Our target was a CdiI immunity domain protein from Bacillales, and the sequence used may be just one domain of it. Its binding site combined the loop at its N-terminus, a helical phenylalanine, and a stretch of helix and loop rich in acidic and aromatic residues.

Here is the target: MIEIKVSDPVFRFLGGHFHQGIESPANALDKYLNEASQKLKERDLIALTEFVNSDYSEEDKNEFIEEAADGIYFPEDDITPLEWLKQVTEQIKKHLKTT

And here is the starting design, a minibinder of 94 residues: PSLAEQLLEEVEKDPEKFGKGAREAVKKYGLDLDDEEMELLEFFFRHAGLRVQKVRSLERAGAPQEEIEWWRRMLKAVIGLIARAINRALAAQQ

Structure prediction before any mutation:
């Protein structure tokens, strides 16, 4: 189990934008991309990239994401939490390249 | 019953009160937490309350049993994190 710290930028990103009040993960990501500052998106991209590429096991990464992203039921997405977060990370990167 | 079992019973009884209960727990168990540990404990307590409410909402809506059971496992997981945090804090104070 990855140590959970509230100061962890990945934990804050997930907990702040994918909480139980979201309409859906896709809607929440769209709101984040349109509403977060460019500076925040750049800082989040760095942290997310480091997390997804880190040496932690895939199981530990999945558990961390599940605990942090309290608004998401992962079996409904037909992909693992880590696979979902890799897609999110790529979408942030693409967004920053086109804005 | 274990600490985790006691906490699970408490959150099921009154999830909204439980979700605001981290400071009460600090007082009850005599915990000496730094600011980060306190903030994390508050986050876990809040999530536990929200997960009970999520389960109840899904049950009321007639959601698939697989989804309900998944959220019940998530509830038990965060209760386990609370219990571990309390036990770790108590051990560190010896």
């Amino acid at each position: 189990m990855i140590e959970i710290k509230v100061s962890d930028p990945v934990f804050r990103f997930l907990g702040g934008h994918f909480h139980q009040g979201i309409e859906s993960p896709a809607n929440a990501l769209d709101k984040y991309l349109n509403e977060a500052s460019q500076k925040l998106k750049e800082r989040d991209l760095i942290a997310l990239t480091e997390f997804v590429n880190s040496d932690y096991s895939e199981e530990d990464k999945n558990e961390f994401i599940e605990e942090a992203a309290d608004g998401i039921y992962f079996p409904e997405d037909d992909i693992t939490p880590l696979e979902w977060l890799k897609q999110v990370t790529e979408q942030i990167k693409k967004h920053l390249k086109t804005t | 019953p274990s600490l985790a079992e006691q906490l699970l019973e408490e959150v099921e009884k009154d999830p909204e009160k439980f979700g605001k209960g981290a400071r009460e727990a600090v007082k009850k168990y005599g915990l000496d937490l730094d600011d980060e540990e306190m903030e994390l404990l508050e986050f876990f307590f809040r999530h536990a309350g929200l997960r009970v409410q999520k389960v109840r909402s899904l049950e009321r809506a007639g959601a698939p049993q697989e989804e309900i059971e998944w959220w019940r496992r998530m509830l038990k997981a965060v209760i386990g994190l609370i219990a571990r945090a309390i036990n770790r804090a108590l051990a560190a104070q010896q």

None of these binders was made or tested, so every structure and binding effect is a prediction.

The binder met the target with two helices. From helix 3, binder E36, E39, L40 and F44 lay along target I4, V6 and S7, binder F43 touched target F11, and binder H47 and R51 faced the acidic patch of target E67 and D70. Helix 4 covered the region around target Y73 and reached back to the target's N-terminus. Each trial was made from, and compared with, the best design up to that point, which I'll call the template.

Trial 1 combined H47N in helix 3 with R88V in helix 4, and predicted affinity was far lower. The histidine had rested against target D70, and the arginine had formed a salt bridge with target E3. The variant could not be placed reliably on the target. Valine cannot replace a charge pair, and asparagine offers less surface than histidine, but this trial could not separate the two effects.

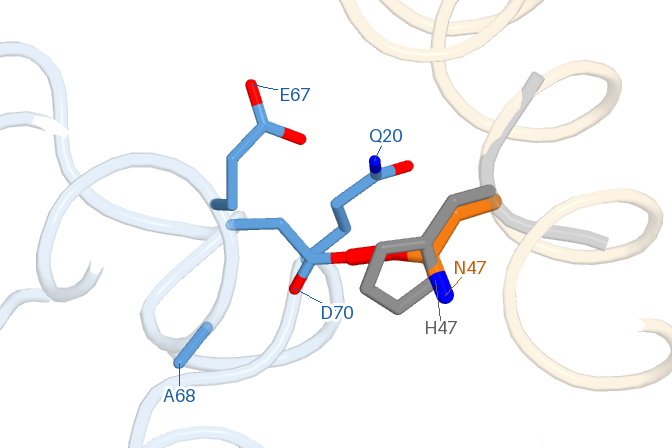
Binder edit H47N is shown with the old side chain in gray, the new one in orange, and target Q20, E67, A68 and D70 in blue. In every panel, a dashed line is a polar contact in that particular model; only those that persist from model to model count as bonds in the text.

In trial 2, L40Y was predicted to destabilize the complex severely. This helix 3 leucine had nestled against target I4 and V6, and with tyrosine there was no dependable binding arrangement. Probably a long, rigid ring with a polar tip did not fit the space beside those aliphatic side chains.

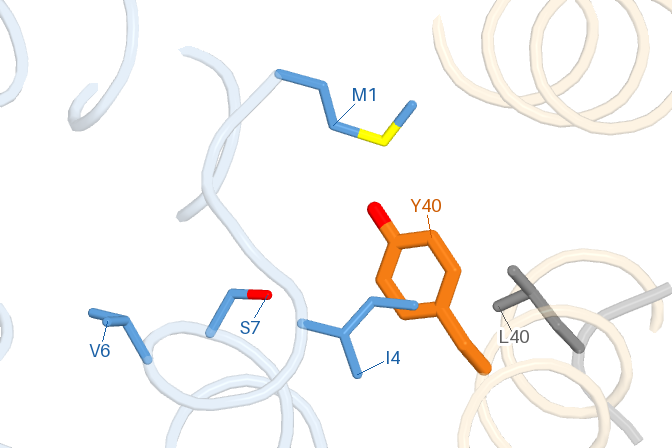
Binder edit L40Y appears with target M1, I4, V6 and S7.

Trial 3 made the edit R84M, in helix 4, and the variant was predicted to bind much worse. The arginine had held no consistent contact with the target, yet the methionine version had no convincing placement. Losing positive charge near an acidic target may have mattered, but the contacts did not explain the result.

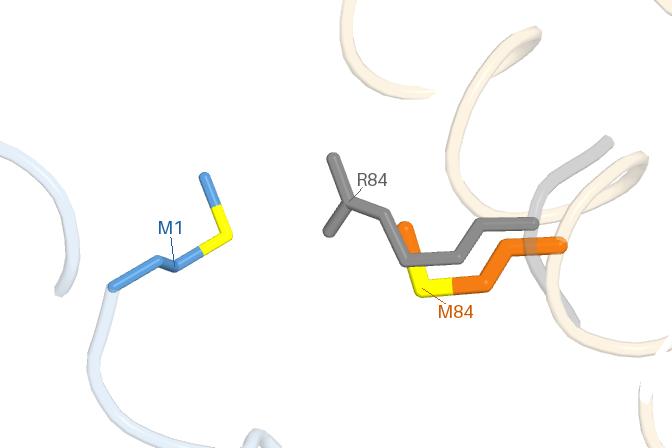
Binder edit R84M is drawn with target M1.

Trial 4 paired E39L with H47L, both in helix 3, and underperformed in silico by a wide margin. Binder E39 had leaned on target V6, which L39 only grazed, while L47 kept the histidine's contact with target D70. Over on helix 4, binder W71 let go of target I72 and Y73, and binder L81 lost target M1. Adding hydrophobic side chains had left less packing, though neither edit could be blamed alone.

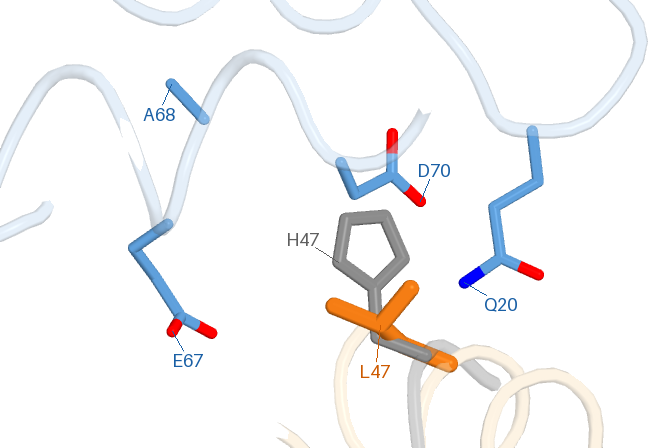
Binder edit H47L sits among target Q20, E67, A68 and D70.

With F44L and E67R, in trial 5, predicted affinity dropped sharply. Binder F44, in helix 3, had touched target I4, and the binder's own E67, in helix 4, had lain against target Y73. No trustworthy model of the complex emerged. The smaller leucine might have left a gap, or the charge reversal might have disturbed its surroundings.

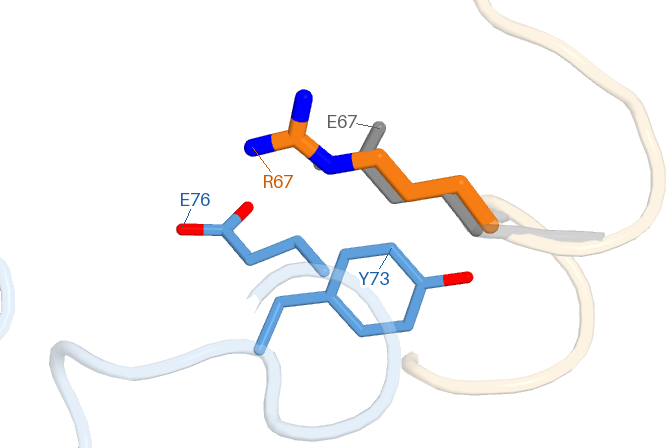
Binder edit E67R is overlaid on the template's pose, with target Y73 and E76.

Trial 6, M74Q, gave a variant predicted to bind worse. From helix 4, the methionine had lain across target E66 and E67, whereas glutamine hardly reached either. Remember that glutamate has a hydrocarbon stem beneath its charge. Methionine plausibly covered those stems better than a polar amide could.

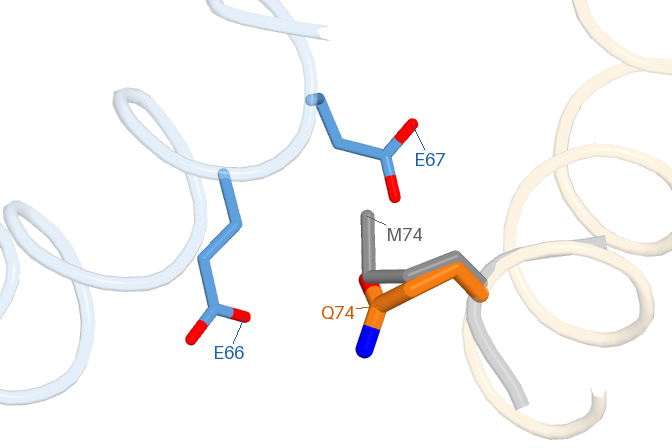
Binder edit M74Q is shown with target E66 and E67.

Trial 7 introduced E39A, which was predicted to stabilize the complex. Alanine still touched target V6 from helix 3, so that contact had not needed a long, charged side chain. Binder E36 gained packing against target K5, although binder W71 lost target I72 and binder E66 came near the like-charged target D77. Perhaps removing a carboxylate beside a hydrophobic residue outweighed those costs. E39A went into the template.

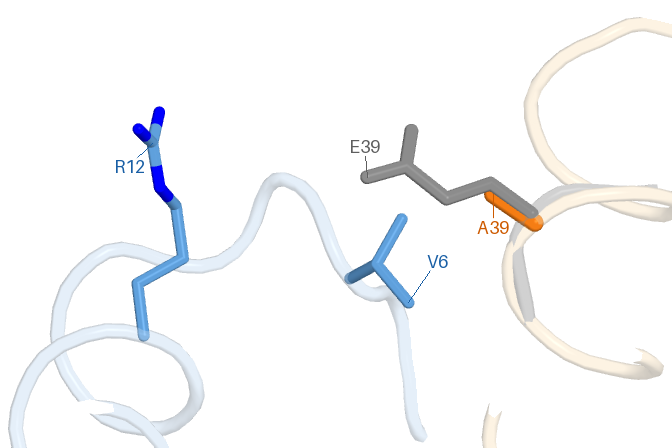
Binder edit E39A appears with target V6 and R12.

In trial 8, R51L left predicted affinity far lower. This helix 3 arginine had formed salt bridges with target E67 and D70, and the leucine variant found no well-defined position on the target. A short, neutral side chain presumably had nothing to offer those carboxylates.

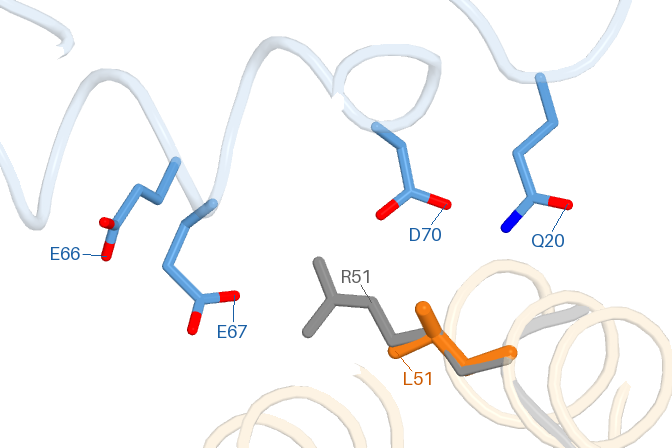
Binder edit R51L is overlaid on the template's pose, with target Q20, E66, E67 and D70.

Trial 9 was W70M, in helix 4, and it underperformed heavily in silico. In the template, the tryptophan had spread over target E66, Y73 and F74. With methionine, the complex could not be modelled with any certainty. One reading is that a flexible chain could not stand in for a flat ring on this aromatic surface.

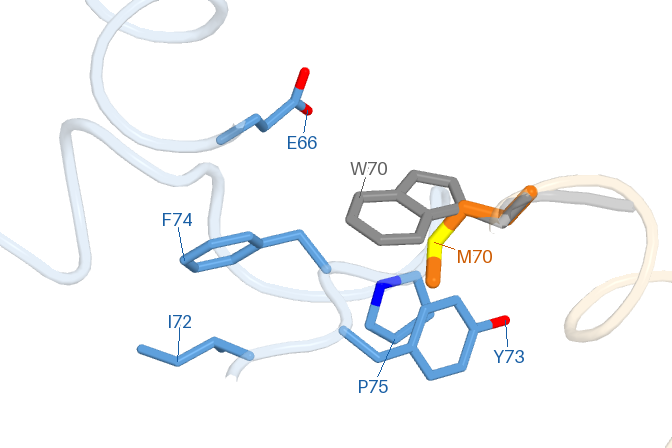
Binder edit W70M is overlaid on the template's pose, with target E66, I72, Y73, F74 and P75.

Trial 10 combined E67M and W70Y, both in helix 4, and outperformed the template in silico. Binder M67 kept the contact with target Y73, now through a nonpolar side chain. Binder Y70 lay against target Y73 and P75, giving up the tryptophan's contacts with target E66 and F74. Binder R73 gained a salt bridge with target E66, and binder E66 no longer sat close to target D77.

Keeping a ring while improving the surrounding charges may explain the gain, but neither edit was tried alone. Both joined E39A in the template.

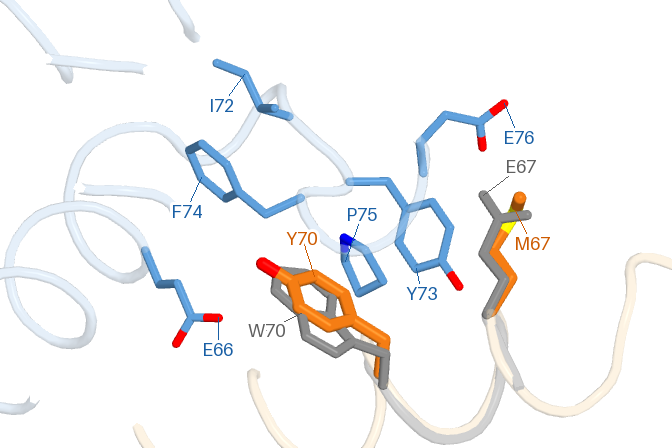
Binder edits W70Y and E67M are drawn with target E66, I72, Y73, F74, P75 and E76.

Trial 11 changed the next residue along, with W71Y, and the variant was predicted to bind far worse. In this template the tryptophan had contacted target D70 and I72. Tyrosine touched target Y73 instead, and binder H47 lost its contact with target D70. The larger indole seemed to fill a space that a single ring could not.

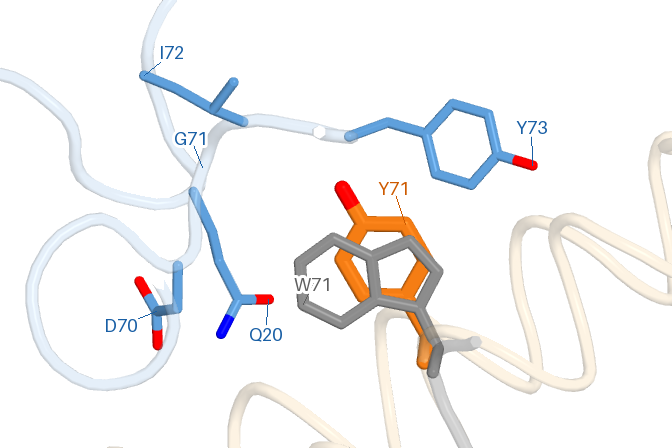
Binder edit W71Y appears with target Q20, D70, G71, I72 and Y73.

R51Y, in trial 12, was predicted to destabilize the complex greatly. Besides its salt bridges with target E67 and D70, the arginine had by now been hydrogen bonding to the backbone of target E67. Tyrosine touched that glutamate and hydrogen bonded to it, but the binder adopted a different pose. Apparently a neutral hydrogen bond was no substitute for the charge.

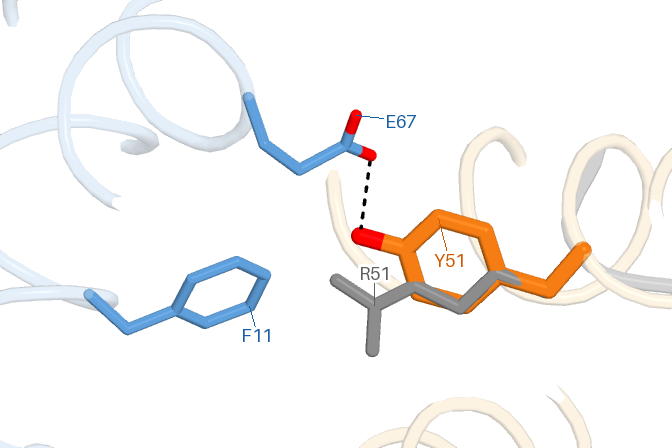
Binder edit R51Y is shown with target F11 and E67, with the old binder overlaid on the new pose.

Trial 13 made the edit E36D in helix 3, and predicted affinity was lower. The glutamate had lain against target K5 and V6, hydrogen bonding to the backbone of V6 and S7 and to the S7 side chain. Aspartate merely brushed V6 and S7. Since the charge was unchanged, the likely issue was reach, as aspartate is one methylene shorter.

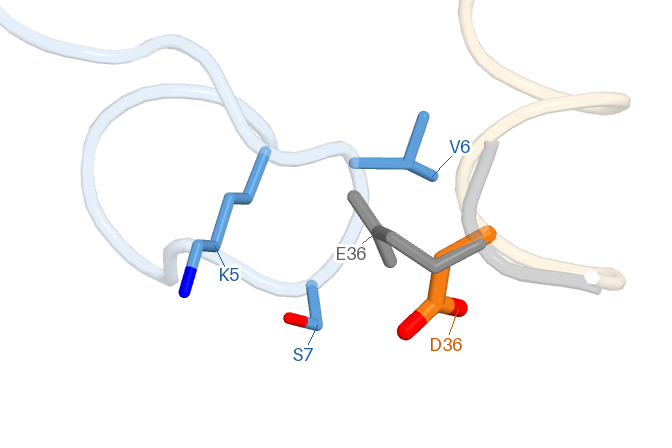
Binder edit E36D is drawn with target K5, V6 and S7.

In trial 14, H47E underperformed badly in silico. The histidine had sat against target D70, and the glutamate variant gave no credible bound arrangement. Repulsion from the acidic patch is a reasonable guess. Neutral asparagine and leucine had also fared poorly here, so the ring itself may have mattered, though each had come with a second edit.

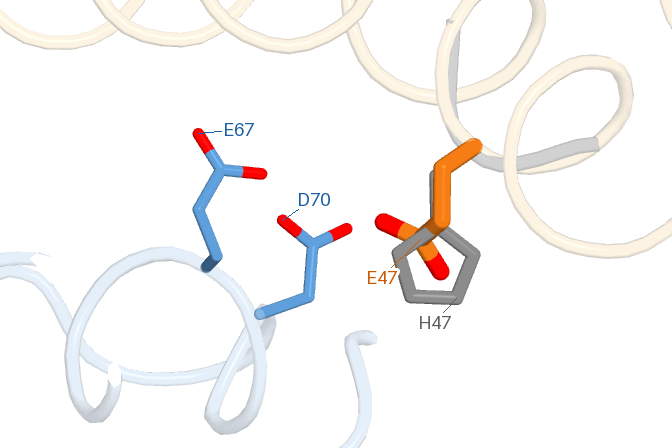
Binder edit H47E is overlaid on the template's pose, with target E67 and D70.

The trial 15 variant carried R51M and was predicted to bind much worse. Methionine only skimmed target Q20, E67 and D70, with none of the arginine's salt bridges or backbone hydrogen bonding. The binder shifted, its F43 picking up target R12 while its E36 lost hold of target K5 and V6. Branched, aromatic and flexible replacements had now all fallen short at position 51, and what they shared was the lack of a positive charge.

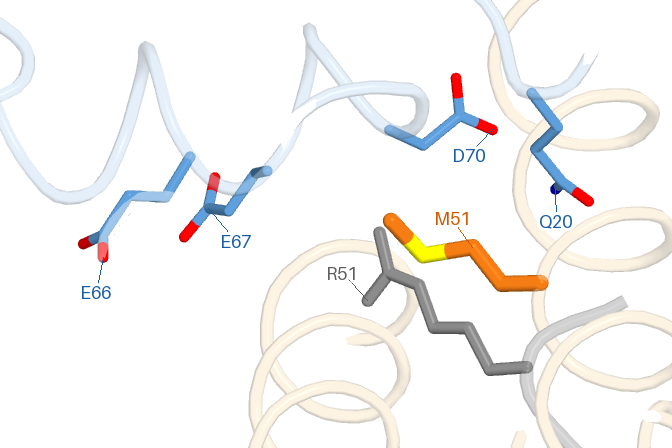
Binder edit R51M appears with target Q20, E66, E67 and D70.

Trial 16 put L81R into helix 4, and predicted affinity fell steeply. Leucine had touched target M1 and E67. Arginine formed a salt bridge with target E67, hydrogen bonded to the backbone of target I2 and reached target I4, while binder R84 picked up target M1.

But binder R51 lost its own salt bridge with target E67, and binder E36 lost its hydrogen bonds to target S7. The new arginine may have competed for the same glutamate, gaining contacts at the expense of more valuable ones.

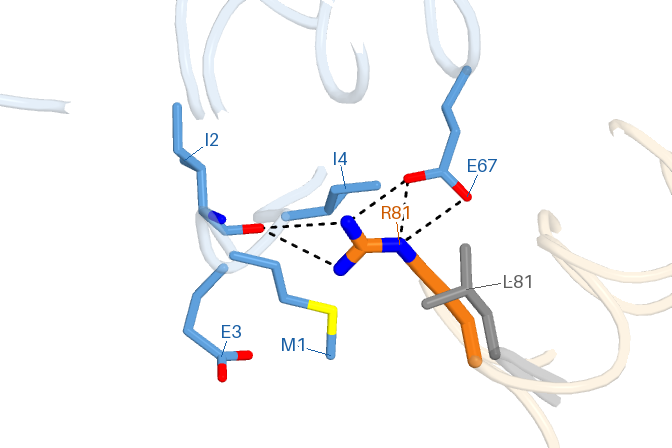
Binder edit L81R is shown with target M1, I2, E3, I4 and E67.

Trial 17, F43K in helix 3, left predicted affinity about the same. Lysine kept the contact with target F11, presumably through its hydrocarbon stem. Target E67 gained a hydrogen bond from binder H47 and packing from binder V78, but lost binder M74 and the backbone hydrogen bond from binder R51. Binder W71 also lost target D70. The gains and losses may have cancelled, and the template kept F43.

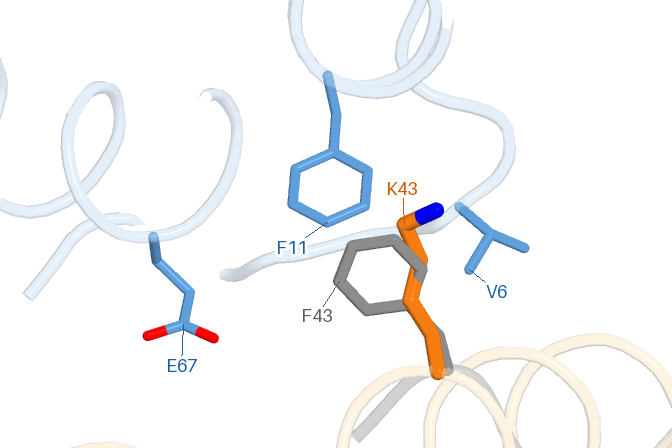
Binder edit F43K is drawn with target V6, F11 and E67.

In trial 18, F43V was predicted to stabilize the complex. Valine also maintained the contact with target F11. As with lysine, binder H47 and V78 engaged target E67 while binder M74 left it, but this time binder L50 also settled against target Q20. A compact hydrophobic side chain may have let helix 3 seat more closely. F43V was carried forward.

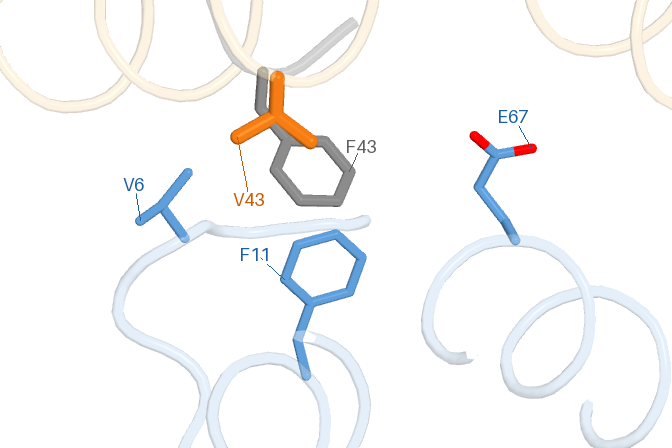
Binder edit F43V appears with target V6, F11 and E67.

That gave the best design overall. It carried E39A, F43V, E67M and W70Y, had a confidently modelled interface, and was predicted to bind far better than the starting design.

Here is its sequence: PSLAEQLLEEVEKDPEKFGKGAREAVKKYGLDLDDEEMALLEVFFRHAGLRVQKVRSLERAGAPQEMIEYWRRMLKAVIGLIARAINRALAAQQ

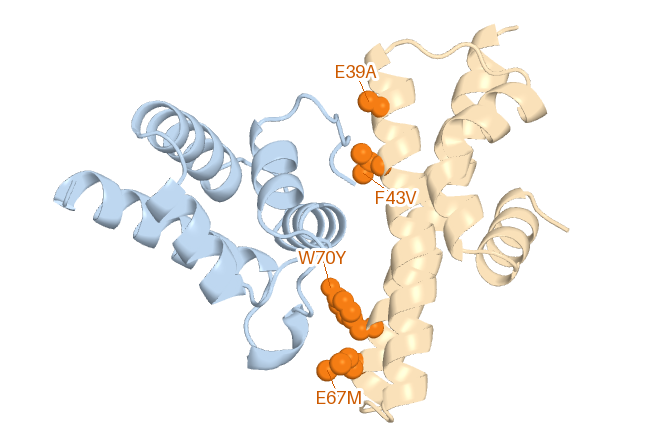
The whole final complex is shown with the target in pale blue, the binder in pale orange, and side chains that differ from the start as orange spheres.

So what did this target want from a binder? At the acidic patch of target E67 and D70, the predictions favored arginine at binder position 51 with histidine at 47. Along the target's N-terminal loop, they favored the full reach of binder E36, leucine at 40 and a small alanine at 39, with a compact valine at 43 against target F11. Around target Y73, they favored a ring at binder position 70, best as tyrosine together with M67, and tryptophan at 71. Nonpolar binder M74 and L81 completed that face of helix 4.

The predictions argued against neutralizing binder position 51, putting an acid at 47, shortening 36, enlarging 40, shrinking 71, or making 74 polar. They also favored keeping binder R84, despite its lack of a steady partner. And they warned against arginine at 81, where attractive new contacts came with the loss of those that seemed to anchor the binder.